# Fitting a Minibinder to Adenylate Kinase

A protein surface that mixes hydrocarbon with charged and polar groups poses a chemical problem: a partner must cover the oily parts without stranding the polar ones away from water. This site on adenylate kinase from Verrucomicrobiota is such a surface, and its prospective partner is a 64-residue helical minibinder. All structures and binding effects described here come from computation and await testing at the bench.

Target sequence: MKFRSLLLLGAPGSGKGTQGQILAQIPGFVHLSSGDLFRSLDPASDLGKLFRQYADRGQLAPDELTIRVWRDHVQTLIASGRYRPATDFLVLDGIPRNANQLAQISVYVDILHVFHLSCPDRDVLIQRLAGRAHQANRTDDVDPKVILRRISVYETETKPLLGGIPQERIHDINADQLPYQVLRQILQALP

Starting binder: MKLKDFDWESEPGGEPLKLILKAAKKLYPDIDFPEFIRSKKFIKMFDYFDNITFEELKAIADRR

Modelled complex:
Amino acid sequence: MKFRSLLLLGAPGSGKGTQGQILAQIPGFVHLSSGDLFRSLDPASDLGKLFRQYADRGQLAPDELTIRVWRDHVQTLIASGRYRPATDFLVLDGIPRNANQLAQISVYVDILHVFHLSCPDRDVLIQRLAGRAHQANRTDDVDPKVILRRISVYETETKPLLGGIPQERIHDINADQLPYQVLRQILQALP
Amino acid sequence: MKLKDFDWESEPGGEPLKLILKAAKKLYPDIDFPEFIRSKKFIKMFDYFDNITFEELKAIADRR
């Protein structure tokens, strides 16, 4: 049995995390943020240092390791009762990031809907990322070179995932709206 | 303040969404909530709430 899942796609700063956090406050949705997962790793551990190094450079960690850490985290959520596969949707945010990750994670998940949060105005993305850097430990959000690298990685490695997903499952949503209005459009697309 | 004018970015706890969910349960008390949030009834409630005030939403949520 595969985990019923929704996938949030969008460039850094598009509001994926905001929507995931809002959805998680609704019973039946469990937000699974790759960023929060990787930030929960012990920063002194080899894994924590390695993931921080990739993140600081705007690069993706090795796929097989990423999927293993993700899978172990999902098992923890099931064991603690925070994710109940029979009743809940996973809201995937940050994984998969490329075609190889999509292929590997598809053994475990059934991606029923993809919400592409599109934001063509890069100044909006940069402004949102700069604002997030003031909150804490987000060095990848402060350096303009890192910000542009992250946008480039998304455009070259992650956005093409849309081409490998049935178009009827893809919902293109304007990310330059109030979070309330983006949420409305997400919920309108669900059966 | 109308709900659509609320600064969602400055409100970390999702208070307006929690009030919407509470008000929905008061208006439709017998509905199974996970199924309800995917229903056309719940989506149409956003149209109802677009132009009410935060105080009006709270009054609905606190009824009884």

Each mutant is compared with the working design, the best sequence so far. At the outset this is the starting binder, which the calculation cannot place reliably on the target.

## Helix 1 and the preceding loop

L21A, in binder helix 1, is disfavored by the calculation and is dropped. Alanine removes most of a hydrophobic side chain, but neither version has a dependable pose, so no particular contact can be blamed.

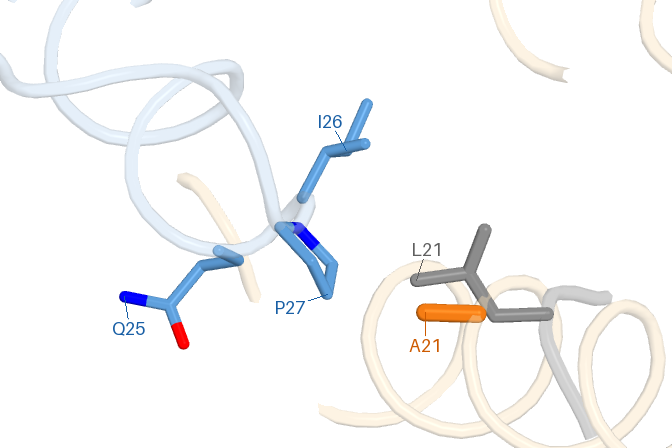
L21A is shown near target Gln25, Ile26 and Pro27, with the old side chain gray, the new one orange and the target's residues blue. The close-ups each come from a single predicted structure, whose polar contacts are dashed; the text counts only contacts that most of the models share.

With L17K, one turn earlier, computed binding goes down. A charge replaces hydrocarbon, though the binder's placement remains too uncertain to explain the loss. Binder Leu17 stays.

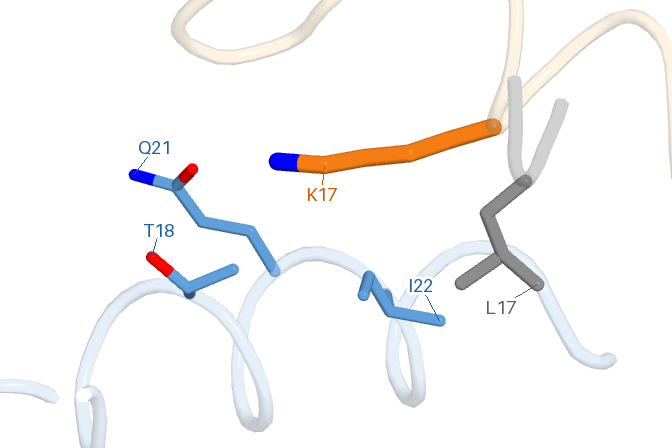
L17K appears with target Thr18, Gln21 and Ile22, the old binder laid onto the new pose.

The loop mutation W8I weakens the modelled interaction and is discarded. Isoleucine offers less surface than an indole ring, but again there is no trustworthy pose in which to trace the effect.

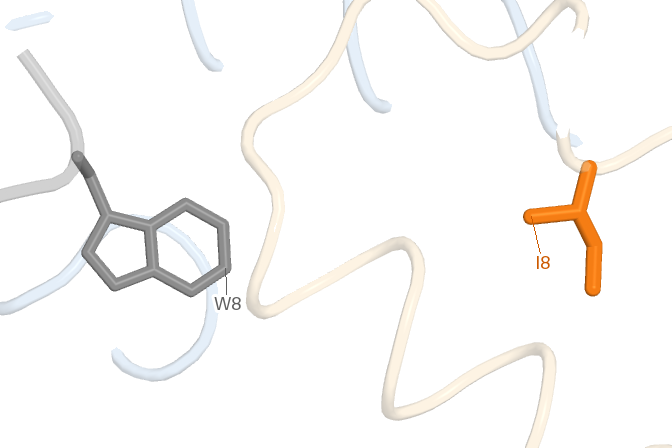
W8I is shown with the old binder laid onto the new pose and no target residue near enough to draw.

G13Q, in the same loop, leaves computed binding about level. Glutamine can form hydrogen bonds, yet it finds no consistent partner on the target. The working design keeps glycine.

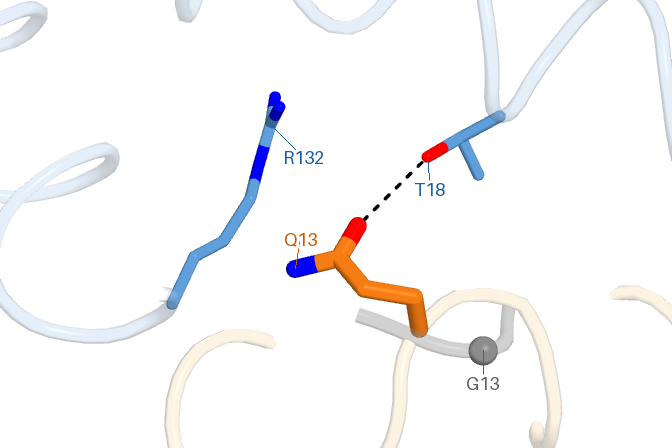
G13Q appears with target Thr18 and Arg132, the old binder laid onto the new pose.

## The helical faces

D50L, in helix 3, is favored by the calculation and becomes the working design. The binder now has a defined pose, with its Leu50 against target Tyr180. Leucine probably suits this aromatic neighbor because it can be buried without the cost of stripping water from a carboxylate.

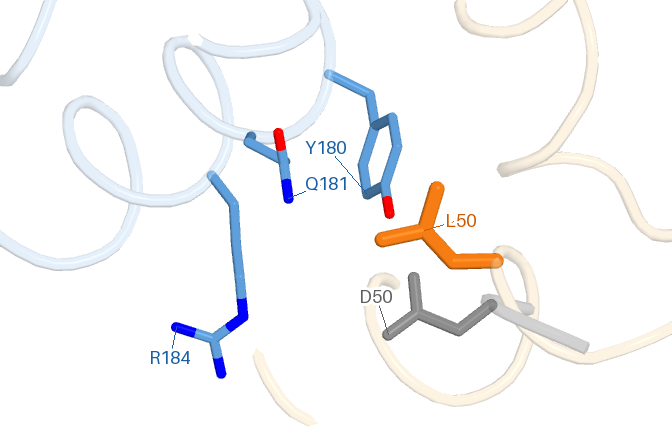
D50L is shown beside target Tyr180, Gln181 and Arg184.

Computed binding falls sharply with F46M, a turn earlier in helix 3. Binder Phe46 rests on target Leu183 and Arg184, whereas the methionine mutant has no reliable placement. A flexible chain apparently cannot stand in for the broad, rigid ring, which is retained.

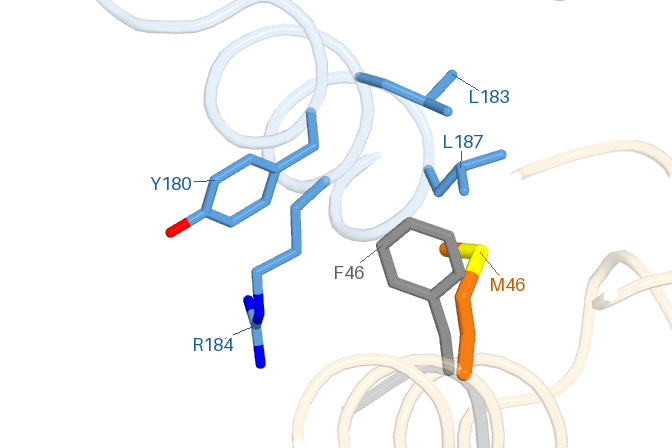
F46M is laid onto the earlier design's pose, near target Tyr180, Leu183, Arg184 and Leu187.

L21A, now tested alongside D50L, again makes the modelled interaction weaker and is set aside. Both leucine and alanine touch target Ile26, so no partner is lost. The smaller side chain may simply cover it less fully.

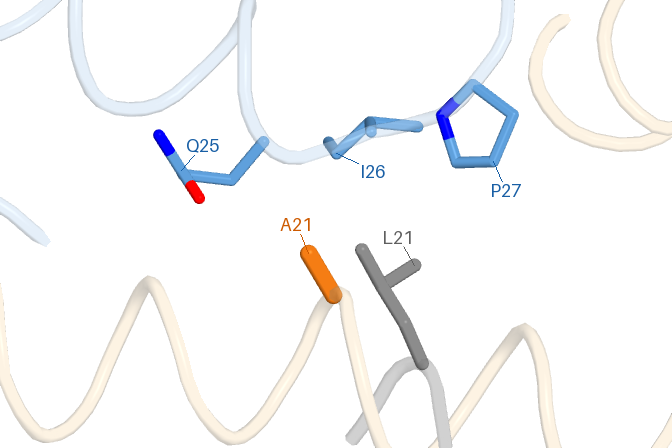
L21A is shown near target Gln25, Ile26 and Pro27.

The calculation disfavors I43R in helix 3. Binder Ile43 meets target Leu187 and Gln188, while arginine keeps only the glutamine contact. Losing the nonpolar pairing is the likely cost, and isoleucine stays.

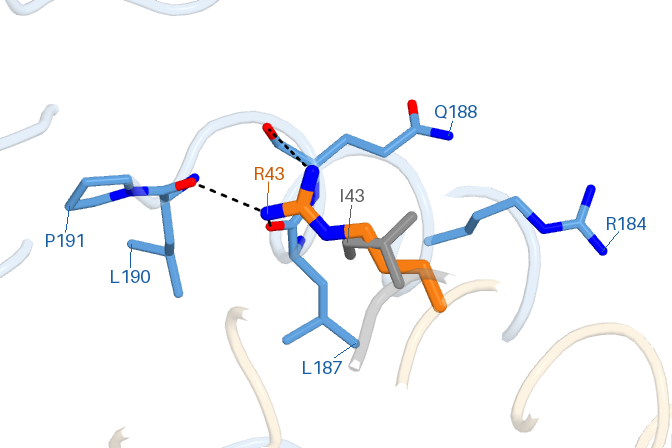
I43R appears among target Arg184, Leu187, Gln188, Leu190 and Pro191.

With I37V, in helix 2, the modelled interaction gets much stronger, and the mutation is carried forward. Valine touches target Ile26 and Phe29, just as isoleucine does. The new contacts arise elsewhere: binder Trp8 reaches target Leu183, and binder Pro34 meets target Pro27 and Phe89. Trimming one carbon plausibly lets the surrounding surfaces settle closer while preserving the hydrophobic match.

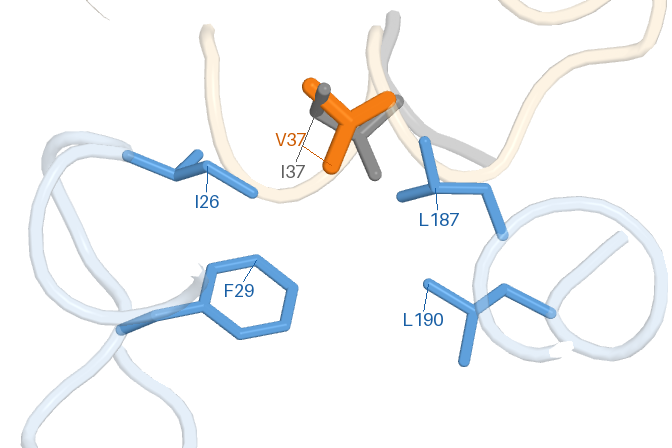
I37V is shown with target Ile26, Phe29, Leu187 and Leu190.

## The loop before helix 1

G13P raises computed binding and joins the working design. Where glycine has no lasting contact, proline lies against target Gln21, and its backbone forms a hydrogen bond with target Gln25. Since glutamine here gave no gain, albeit in an earlier background, the benefit may come from the way proline's ring restrains the backbone.

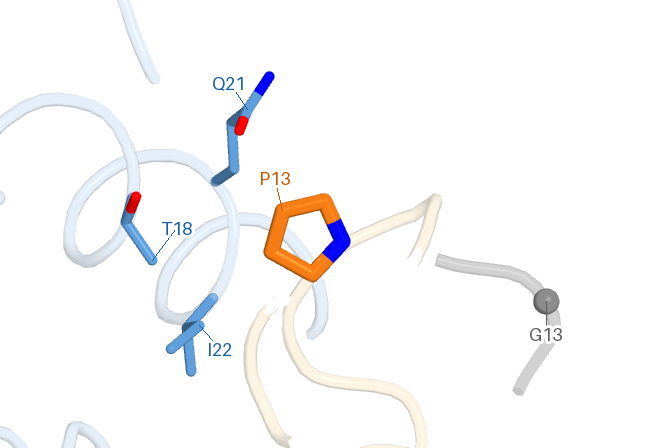
G13P appears with target Thr18, Gln21 and Ile22, the old binder laid onto the new pose.

Next door, P12L is strongly disfavored by the calculation. Binder Pro12 only grazes target Gln25, and leucine holds no steady contact. Elsewhere, binder Glu9, Pro34 and Lys40 part from target Thr18, Phe89 and Pro191, respectively, although binder Trp8 and Asp47 gain packing against target Ile22 and Arg184. Such scattered changes suggest that this proline shapes the loop and thereby seats the binder. It is kept.

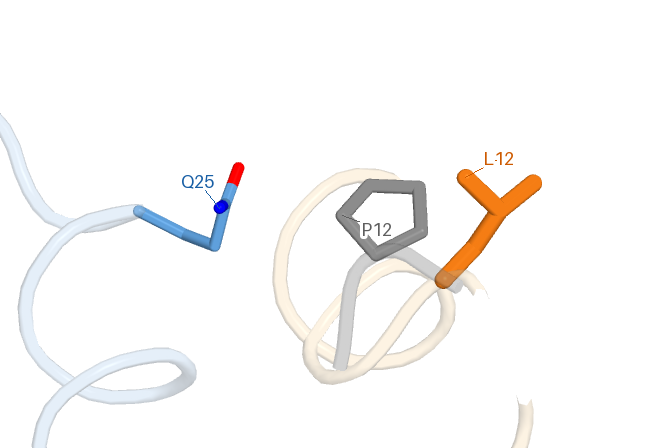
P12L is shown near target Gln25.

E9D makes little difference to computed binding and is not adopted. Binder Glu9 leans on target Thr18 and Pro179. The shorter aspartate loses the proline contact, but it adds a hydrogen bond to the threonine and a salt bridge to target Arg132. These changes may cancel, especially as water competes for polar partners.

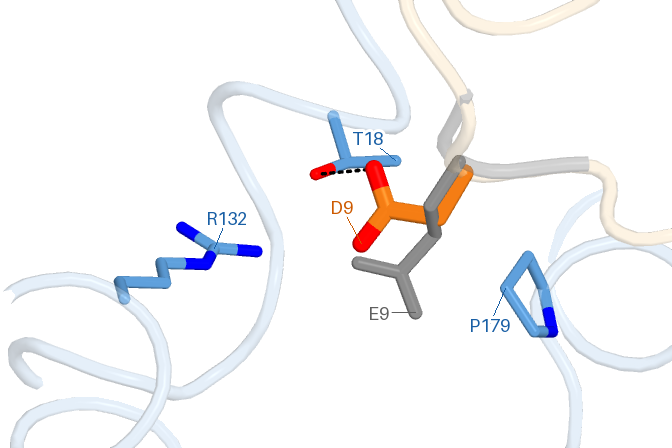
E9D appears with target Thr18, Arg132 and Pro179.

## The helical contacts and their rim

The calculation is indifferent to R38F in helix 2. Binder Arg38 contacts target Phe89 and Leu190 but lies near the positive charge of target Arg4. Phenylalanine keeps the packing, removes the like-charge pairing and reaches target Phe29, as binder Pro34 now also does. The contacts do not explain why no gain follows, and arginine remains.

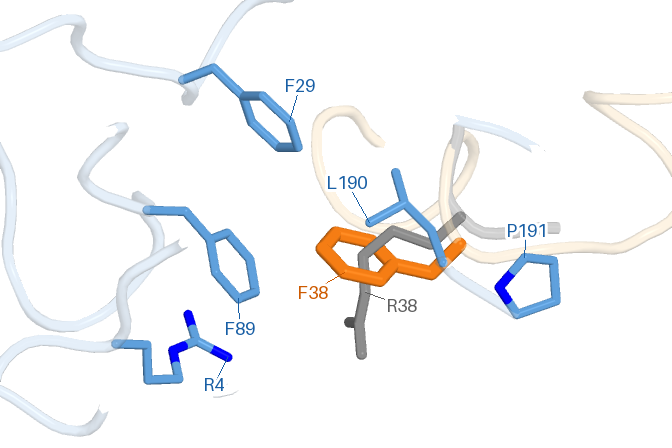
R38F is shown among target Arg4, Phe29, Phe89, Leu190 and Pro191.

F46S makes the modelled interaction far weaker and is rejected. In the working design, Phe46 spans target Leu183, Arg184 and Leu187; with small, polar serine, the pose becomes uncertain. Together with the methionine result, this suggests that the position needs the ring's size and shape as well as hydrophobicity.

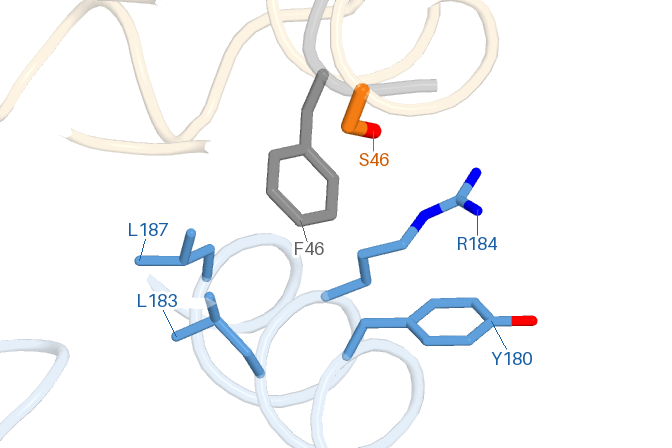
F46S appears beside target Tyr180, Leu183, Arg184 and Leu187.

Computed binding holds roughly steady with K40L in helix 3, so lysine is kept. Either side chain touches target Pro191, presumably because lysine's hydrocarbon stem serves about as well as leucine.

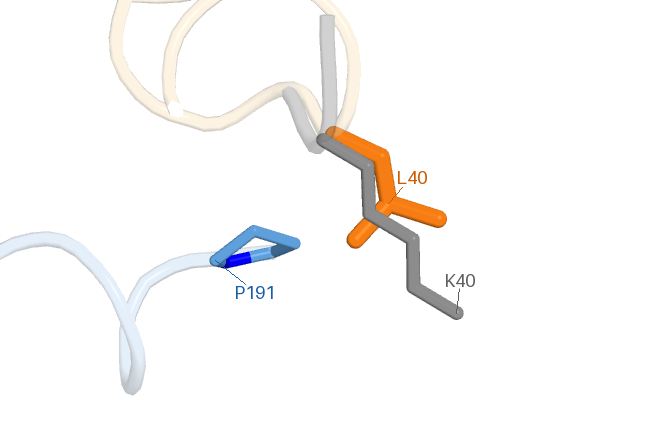
K40L is shown next to target Pro191.

L21F, in helix 1, sends computed binding steeply down and is discarded. The ring keeps leucine's contact with target Ile26 and adds target Pro27. However, binder Pro13 loses its hydrogen bond to target Gln25, and binder Glu9 and Pro34 leave target Thr18 and Phe89. Extra bulk seems to pry other contacts apart. With alanine also disfavored, leucine looks like the closest fit of the three.

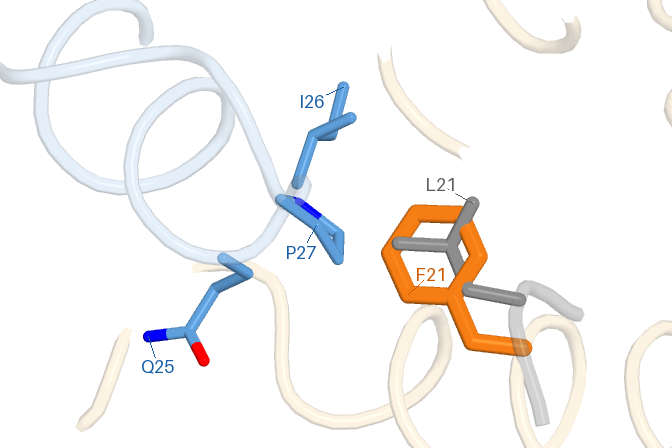
L21F appears with target Gln25, Ile26 and Pro27.

With D47N, in helix 3, the modelled interaction is essentially unchanged. Binder Asp47 forms a salt bridge with target Arg184, whereas neutral asparagine merely brushes that residue and target Gln188. The bridge therefore seems to add little net stability. Aspartate stays.

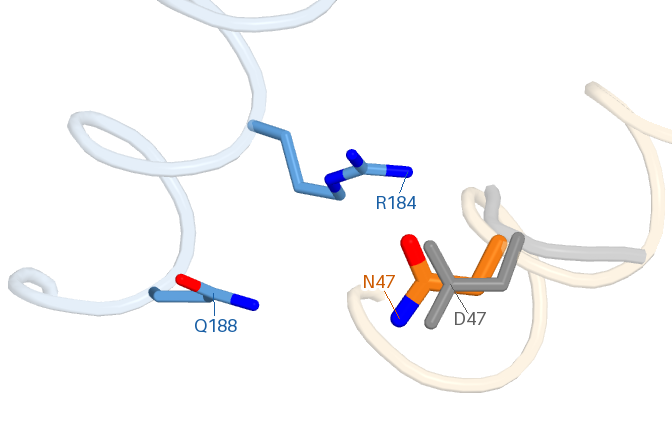
D47N is shown near target Arg184 and Gln188.

R38K, in helix 2, is heavily disfavored by the calculation and is not kept. Lysine still touches target Leu190 and hydrogen bonds to the backbone of target Pro191, but it loses target Phe89, and the binder shifts. Binder Trp8 trades target Leu183 for Leu178, binder Glu9 leaves target Thr18 and Pro179, and binder Pro13 and Leu17 move onto that proline. Arginine and phenylalanine both end in flat groups and fare alike, so shape may matter more here than charge.

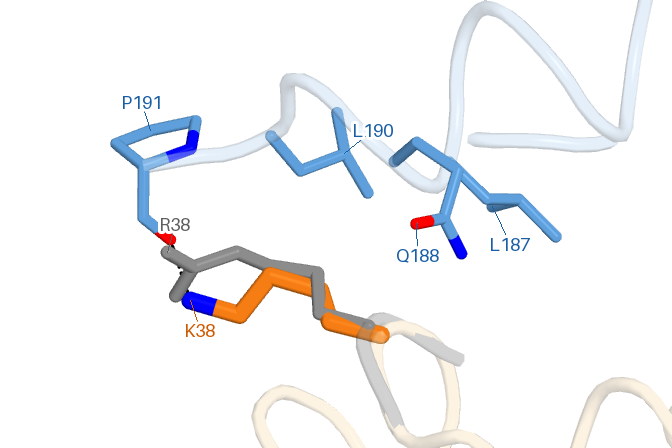
R38K appears with target Leu187, Gln188, Leu190 and Pro191, the old binder laid onto the new pose.

## The interface as a whole

The best design combines D50L, I37V and G13P. Its computed binding is far stronger than that of the start, and its interface is predicted with confidence.

Final binder: MKLKDFDWESEPPGEPLKLILKAAKKLYPDIDFPEFVRSKKFIKMFDYFLNITFEELKAIADRR

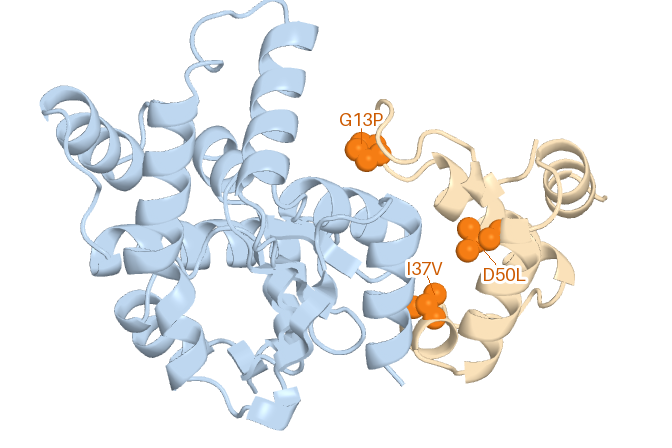
The final complex shows the target in pale blue and the binder in pale orange, with side chains that differ from the start as orange spheres.

The predictions favor closely fitted nonpolar coverage of two target regions. Along the target helix bearing Tyr180, Leu183 and Leu187, they favor leucine at binder position 50, an aromatic ring at 46 and a branched hydrocarbon at 43, with binder Trp8 and Phe42 alongside. Around target Ile22, Ile26 and Phe29, they favor moderate size: leucines at binder positions 17 and 21, and valine at 37. Prolines at binder positions 12 and 13 appear to organize the loop near target Gln21 and Gln25, while binder position 38 suits a large, flat-ended side chain that reaches target Phe89.

Binder positions 9, 40 and 47 tolerate the substitutions tested, and neither adding nor removing a salt bridge there changes computed binding appreciably. The predictions argue against placing charge at binder positions 17, 43 or 50, giving up the ring at 8 or 46, shrinking or enlarging binder Leu21, replacing binder Pro12, or treating lysine as equivalent to binder Arg38.